# A minibinder against biotin carboxyl carrier protein

Target, the biotin carboxyl carrier protein of acetyl-CoA carboxylase from Actinomycetes: MATHEISTPLPGIFYRSPGPGKPPYVSEGDHVDAGQAIGLVEIMKQFSEVKSDVAGVIDEFVVDDLGEVDPGTVIAILTEDQ

Starting binder, 69 residues: GRVYSEREAEEVYRELEEETRRNFPEEYLRYFREAGRRIAGLSPSRRVRKLEAFYRFFEFDAELERRRQ

Backbone model:
């Protein structure tokens, strides 16, 4: 098993949920599939889903809701499936 | 970028709070106020940036709801 980091290539604002008052996409401890949305990012006033590259378990969200991100900022840390 | 005073940041907060109350369901206002508390320790300029982004998030969500019918 390997540790995997999710980041963004562009600066923006990160959101844990798909909309105000809605539950988060996923939580720490959840299993996610490759391609599964784990959050939302606003880049240059456009919103896009942040997706996991790998299947695995979310260990930690390093960036909280409304958090600012820059290129290379680690948003989440996962333990990758085998 | 623009530098905001504490007073200017408070004005932005009140304006967006009122816009939220006027244009969105009550739960959005509660969420807006919670977000405001979370960022209260940041500099005025950073608070304004986050408040405006949060309001754009409200607008984004409302547009998606309209498209769903």
């Amino acid at each position: 098993m390997a540790t995997h980091e999710i980041s963004t290539p562009l600066p923006g604002i990160f959101y844990r949920s798909p909309g105000p008052g809605k539950p988060p996409y996923v939580s720490e401890g959840d299993h996610v599939d490759a391609g599964q949305a784990i959050g939302l990012v606003e880049i240059m006033k456009q919103f896009s889903e942040v997706k996991s590259d790998v299947a695995g378990v979310i260990d930690e969200f390093v960036v909280d809701d409304l958090g600012e991100v820059d290129p290379g900022t680690v948003i989440a840390i996962l333990t990758e499936d085998q | 970028g623009r530098v905001y005073s504490e007073r200017e940041a408070e004005e932005v907060y009140r304006e967006l709070e009122e816009e939220t109350r006027r244009n969105f369901p009550e739960e959005y206002l509660r969420y807006f106020r919670e977000a405001g508390r979370r960022i209260a320790g940041l500099s005025p300029s950073r608070r304004v940036r986050k408040l405006e982004a949060f309001y754009r998030f409200f607008e984004f969500d409302a547009e998606l709801e309209r498209r769903r019918q």

The site combines a nonpolar patch on the target's strands (Tyr15, Leu40, Phe47, Leu66) with a loop running through Pro18, Pro20 and Lys22. The target's acidic Glu42, Asp65 and Glu68 lie nearby. The binder meets this surface mainly with helix 3, supported by helix 2.

All structures and binding effects here are computed, not measured, and may be mistaken. Each round makes one mutation in the running best.

## The target's Pro20 loop and the binder's helix 3

Round 1 puts glutamate in place of Tyr31, a helix 2 residue that rests on target Pro20 and hydrogen-bonds to Asp65. With glutamate there, predicted binding is far stronger than for the starting design, and the mutation is carried forward. Glu31 gives up the hydrogen bond and lies against both Pro20 and Gly21, so it may fit this loop more closely.

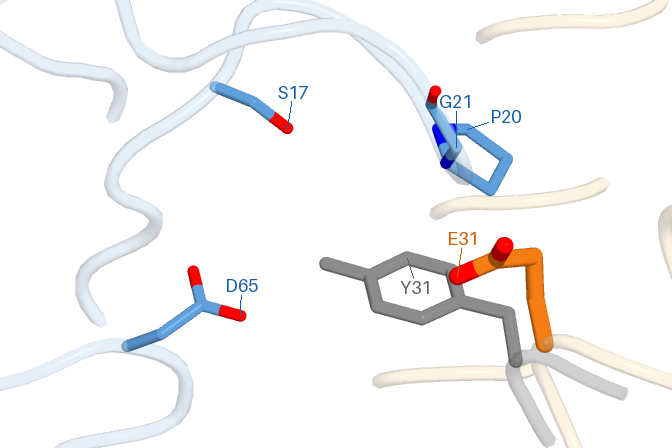
Glutamate in place of Tyr31 near target Pro20, Gly21 and Asp65, with the old side chain gray, the new one orange and target residues blue. Each close-up shows one of several predicted models, with close polar atoms joined by dashes; the text goes by what most predictions agree on, which may be fewer bonds.

Round 2 tries phenylalanine in place of Lys50, which reaches from helix 3 to hydrogen-bond with the backbone of target Leu66 and lie along Glu68. As a result, much predicted affinity is lost, and lysine stays. The variant cannot be placed reliably on the target. A plausible cause is that the bulky ring cannot donate the hydrogen bond.

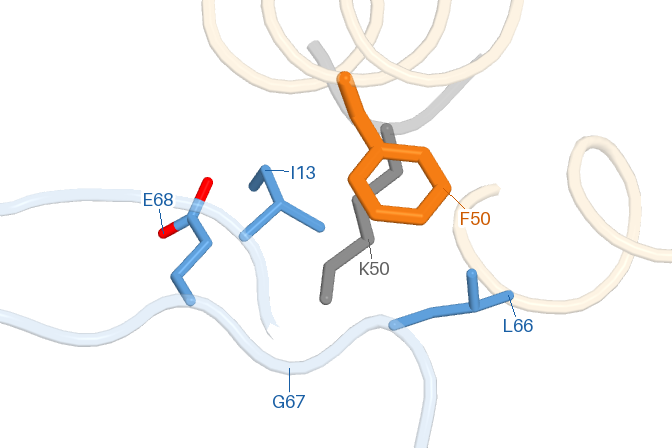
Phenylalanine in place of Lys50, beside target Leu66, Gly67 and Glu68.

Round 3 sets valine in place of Phe57, whose ring extends from helix 3 to target Tyr15, Pro18, Gly19, Pro20, Leu40 and Phe47. The mutation is expected to be highly detrimental to binding and is dropped. No dependable bound arrangement emerges. Valine is nonpolar, but probably too short to span loop and strands.

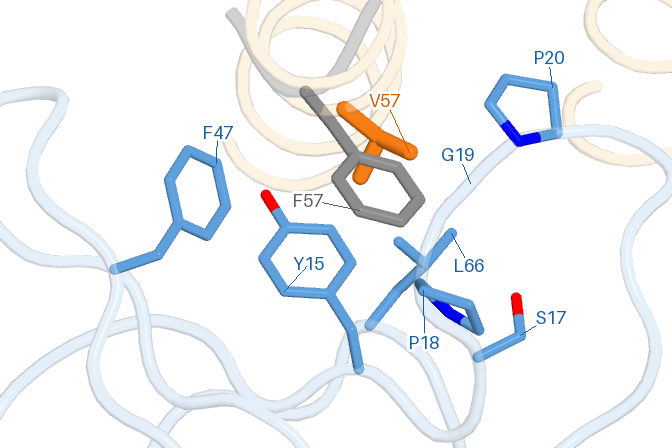
Valine in place of Phe57, among target Tyr15, Pro18, Pro20 and Phe47.

## The target's acidic Asp65 and Glu68

Round 4 has valine in place of Arg38, the helix 2 residue that forms a salt bridge with target Asp65. This charge-removing mutation greatly weakens modelled binding, so arginine remains. Val38 has no consistent contact with the target, which suggests that reaching Asp65 takes a long, positive side chain.

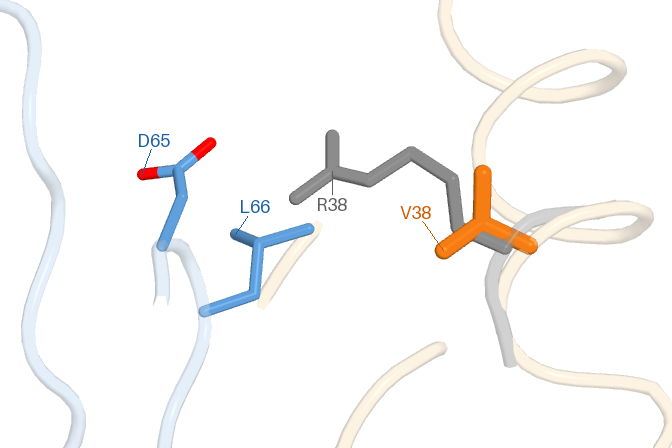
Valine in place of Arg38, with target Asp65 and Leu66.

Round 5 puts asparagine in place of Arg46, a helix 3 salt-bridge partner of target Glu68. The mutation is a large predicted loss for binding and is set aside. Asn46 only grazes Glu68. The missing bridge may contribute in this design, though one substitution cannot show that the position requires a positive charge.

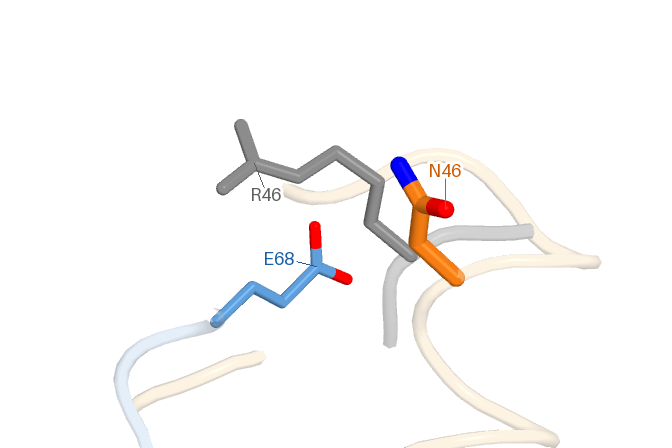
Asparagine in place of Arg46, with target Glu68.

Round 6 tests arginine in place of Lys50, the binder's link to the target's Leu66 backbone and Glu68. In computed binding, the variant is severely impaired, and lysine is retained. Yet Arg50 keeps both contacts and adds a salt bridge to Glu68. The contacts do not explain this result.

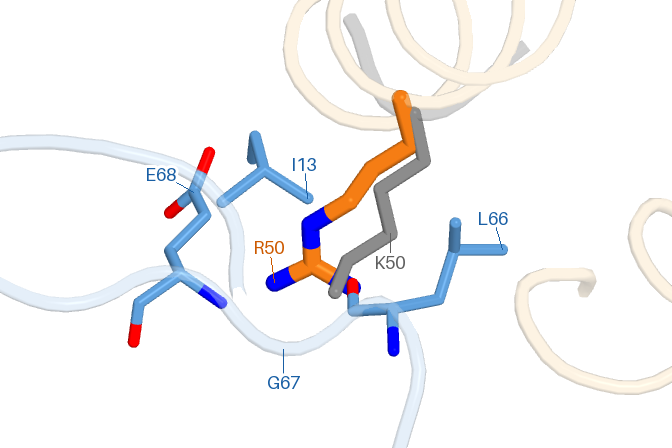
Arginine in place of Lys50, beside target Leu66, Gly67 and Glu68.

## Around target Pro20 and Tyr15

Round 7 introduces glutamine in place of Phe57, the binder ring lying between the target's Pro20 loop and nonpolar strand residues. With glutamine there, predicted binding is far weaker than for the running best, which stands. The binder's placement becomes uncertain. A flexible polar amide presumably makes a poor substitute for a ring on this surface.

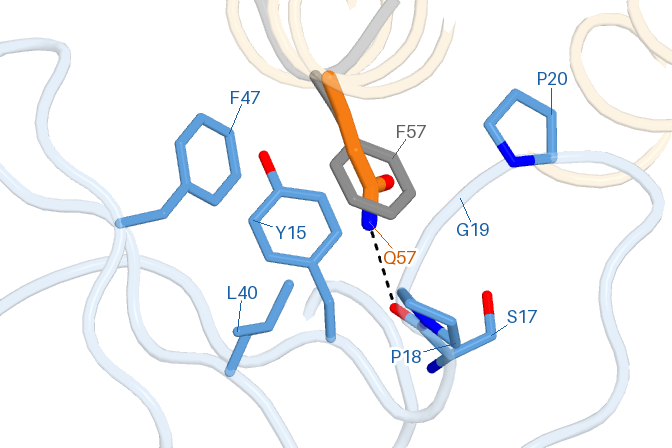
Glutamine in place of Phe57, among target Tyr15, Pro20, Leu40 and Phe47.

Round 8 tries valine in place of Glu31, which touches target Pro20 and Gly21. Predicted affinity falls as a result, and glutamate stays. Val31 still meets Pro20 but not Gly21, so the shorter, branched side chain may cover too little of the loop.

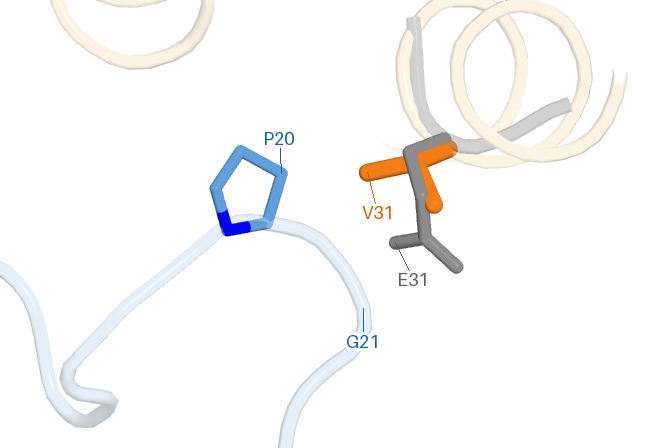
Valine in place of Glu31, with target Pro20 and Gly21.

Round 9 puts serine in place of Ala53, a helix 3 residue that touches target Ile13 and shares a backbone hydrogen bond with Tyr15. The mutation is expected to be highly beneficial for binding and joins the running best. Ser53 keeps those contacts and adds hydrogen bonds to target Tyr15 and Glu42. Nearby, binder Arg49 now meets Ile13, binder Phe54 gains a backbone hydrogen bond to Tyr15, and binder Arg56 reaches Phe47. The hydroxyl likely satisfies polar partners while adding little bulk, letting the helix settle against the target.

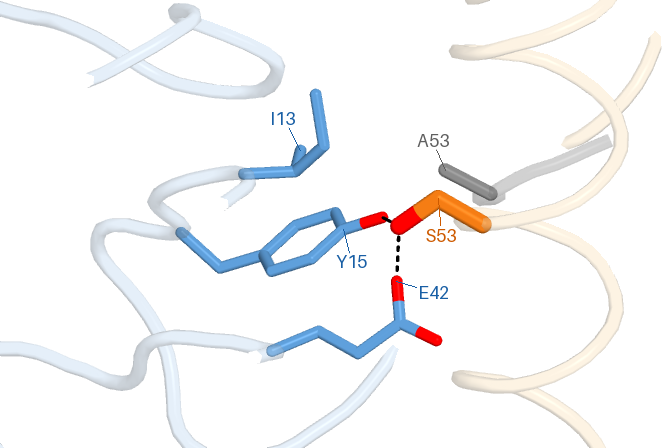
Serine in place of Ala53, with target Ile13, Tyr15 and Glu42.

Round 10 repeats valine in place of Phe57, now alongside Ser53, where the ring still spans target Tyr15, Leu40, Phe47 and the loop. This truncation sharply weakens predicted binding and is discarded. Again the complex has no trustworthy model, suggesting that the serine's hydrogen bonds cannot compensate for the ring.

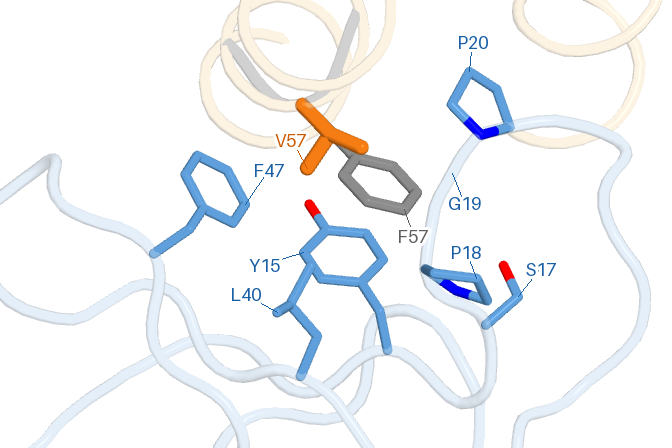
Valine in place of Phe57, laid onto the earlier design's pose, among target Tyr15, Pro20, Leu40 and Phe47.

Round 11 sets glycine in place of Ser53, which touches target Ile13 and hydrogen-bonds to Tyr15 and Glu42. This is a large loss for modelled binding, and serine remains. Gly53 retains only the backbone bond to Tyr15. Binder Arg49 trades its contact with Ile13 for packing against Glu68, and binder Phe54 loses its backbone bond to Tyr15. The missing side chain is the likely cause, and glycine may also loosen the helix.

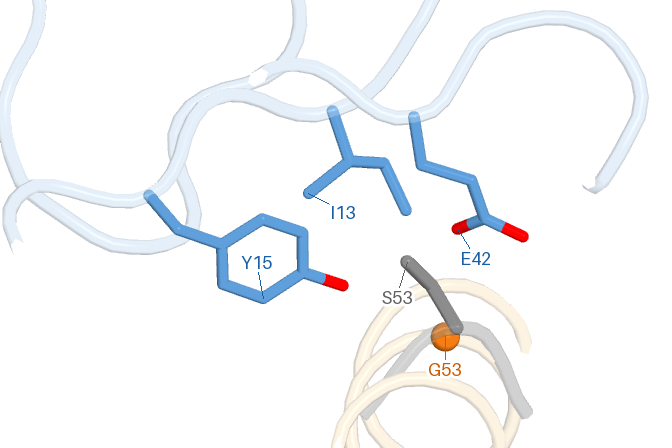
Glycine in place of Ser53, with target Ile13, Tyr15 and Glu42.

Round 12 tests leucine in place of Phe54, a helix 3 residue that lies against target Tyr15 and Leu66 and has a backbone bond to Tyr15. In predicted binding, the variant is essentially unchanged, and it is not adopted. Leu54 keeps the bond and the Leu66 contact, but not the packing against Tyr15. Binder Lys50 gains a salt bridge to Glu68, while binder Glu31 leaves Gly21 and binder Phe57 and Phe60 leave Leu40. These shifts may roughly cancel.

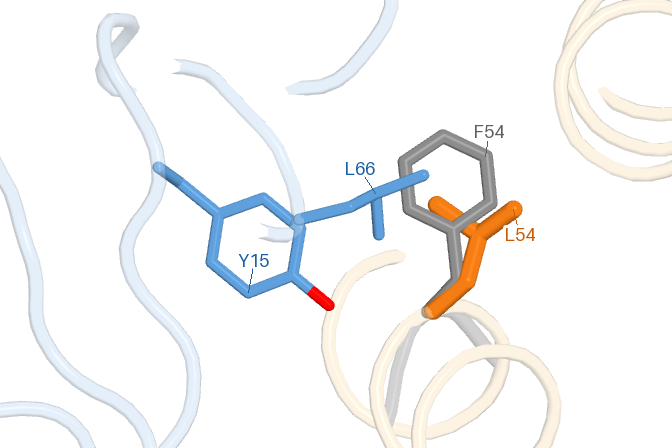
Leucine in place of Phe54, with target Tyr15 and Leu66.

Round 13 has serine in place of Phe57, the binder's contact with target Tyr15, Leu40, Phe47 and Pro18 through Pro20. With serine there, computed binding is much weaker than for the running best, so the ring stays. The variant finds no convincing position on the target, probably because a small polar group leaves the nonpolar patch uncovered.

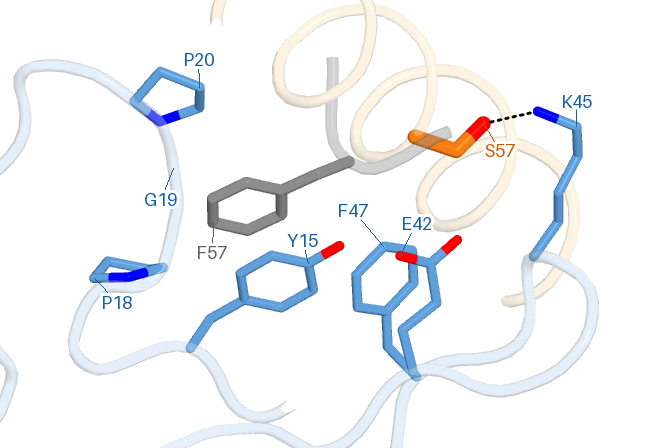
Serine in place of Phe57, among target Tyr15, Pro20, Glu42 and Phe47.

## The strands bearing target Glu68 and Tyr15

Round 14 puts tyrosine in place of Lys50, which bonds to the target's Leu66 backbone and runs beside Glu68. Predicted affinity drops steeply as a result, and the mutation is rejected. The bound geometry is unresolved. Tyrosine can donate a hydrogen bond, as arginine can, so lysine's slender shape may matter too.

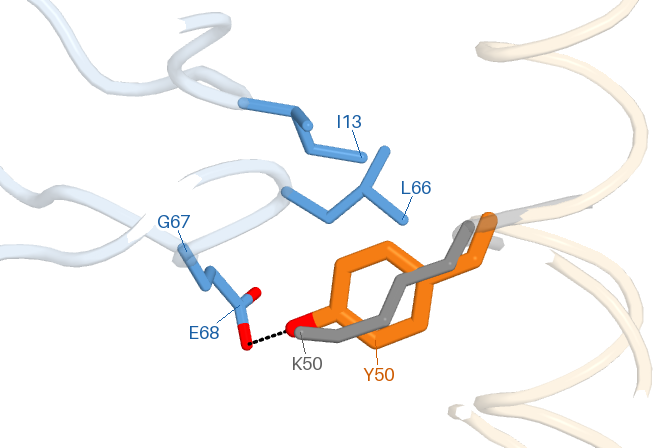
Tyrosine in place of Lys50, beside target Leu66, Gly67 and Glu68.

Round 15 tries glutamate in place of Arg46, reversing the charge that pairs with target Glu68. The mutation is expected to be about neutral for binding, and the running best keeps arginine. Glu46 makes only glancing contact with Glu68, and binder Arg49 loses target Ile13. The bridge thus appears dispensable here. The contacts do not explain why asparagine costs so much more, although that round uses a binder without Ser53.

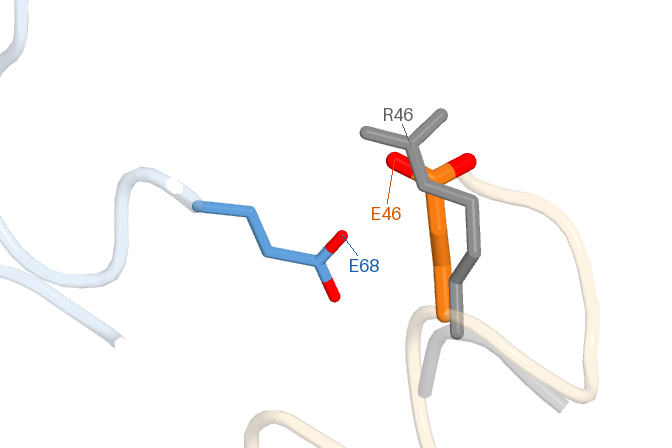
Glutamate in place of Arg46, with target Glu68.

Round 16 introduces asparagine in place of Ser53, the neighbour of target Ile13 and hydrogen-bond partner of Tyr15 and Glu42. This larger polar residue greatly weakens predicted binding and is not kept. No reliable model of the complex results. The amide may simply be too big for a space that accepts a hydroxyl.

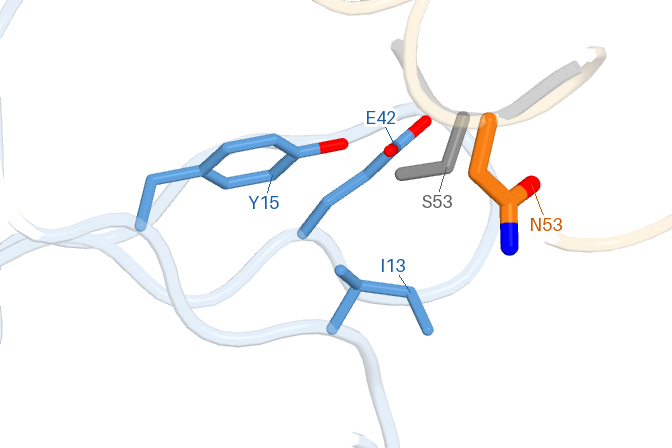
Asparagine in place of Ser53, with target Ile13, Tyr15 and Glu42.

## Contacts with target Pro20 and Phe47

Round 17 sets isoleucine in place of Phe58, a helix 3 residue resting on target Pro20. The mutation is a predicted gain for binding and is carried forward. Ile58 hardly reaches Pro20, but binder Phe54 now meets that proline. Binder Lys50 gains a salt bridge to Glu68, while binder Phe60 loses Leu40. The benefit may be indirect, with the smaller side chain letting its neighbours seat better.

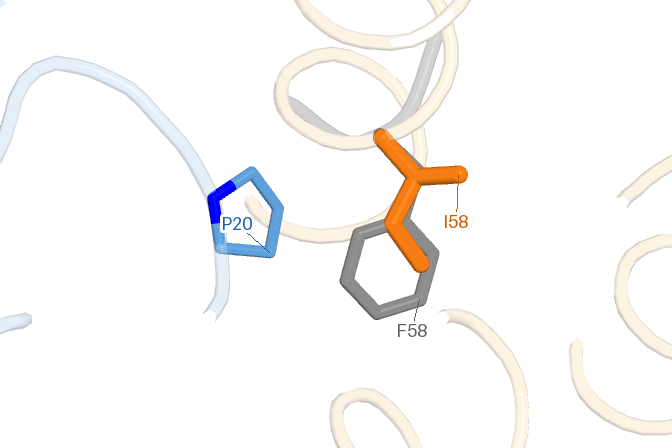
Isoleucine in place of Phe58, with target Pro20.

Round 18 tests methionine in place of Phe60, which sits on helix 3 and now touches only target Phe47. In modelled binding, the variant is about level with the running best, so phenylalanine stays. Met60 also lies against Phe47, suggesting that this contact can be made without an aromatic ring.

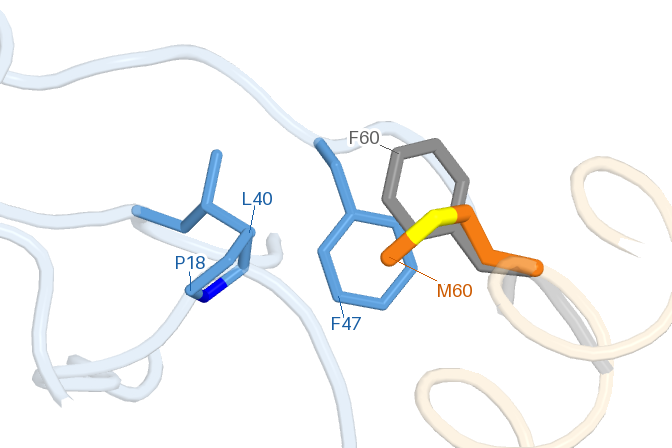
Methionine in place of Phe60, with target Pro18, Leu40 and Phe47.

Round 19 puts the original tyrosine in place of Glu31, which contacts target Pro20 and Gly21. With tyrosine back, predicted binding is about the same as for the running best, and glutamate is retained. Tyr31 now touches Gly21 as well as Pro20, unlike in the starting design. Glutamate's earlier advantage therefore seems to depend on the surrounding design, and may reflect fit against the loop more than charge.

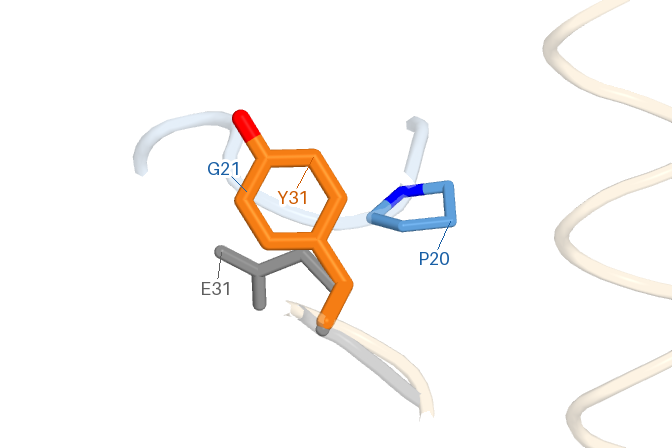
Tyrosine in place of Glu31, with target Pro20 and Gly21.

## The whole interface

The best design overall carries Glu31, Ser53 and Ile58. It is predicted to bind far better than the start, and its interface is modelled with confidence.

Final binder: GRVYSEREAEEVYRELEEETRRNFPEEYLREFREAGRRIAGLSPSRRVRKLESFYRFIEFDAELERRRQ

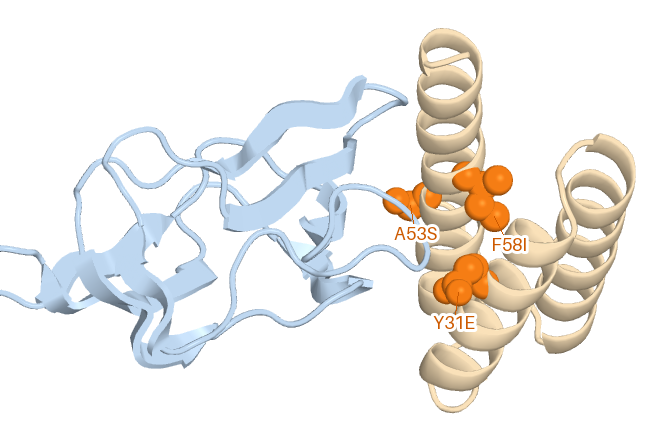
The final complex, with the target pale blue, the binder pale orange and side chains that differ from the start as orange spheres.

The predictions favor an interface built on binder positions 50, 53 and 57. Position 57 wants phenylalanine to span the target's Pro20 loop and nonpolar strands, where valine, glutamine and serine all fare badly. Position 53 wants serine's small hydroxyl for target Tyr15 and Glu42, with alanine, glycine and asparagine far behind. Position 50 wants lysine at the target's Leu66 backbone, and even arginine is no substitute.

Around this core, the predictions favor binder Arg38 opposite target Asp65, and isoleucine over phenylalanine at position 58. Position 54 tolerates leucine and position 60 methionine, both still nonpolar. Positions 31 and 46 are best judged in context: glutamate or tyrosine serves at 31 in the final design, and arginine or glutamate at 46 once Ser53 is present, whereas valine at 31 and asparagine at 46 are costly where tested. Above all, the models advise against removing the ring at 57, adding bulk at 50 or 53, stripping the hydroxyl from 53, or giving up the salt bridge at 38.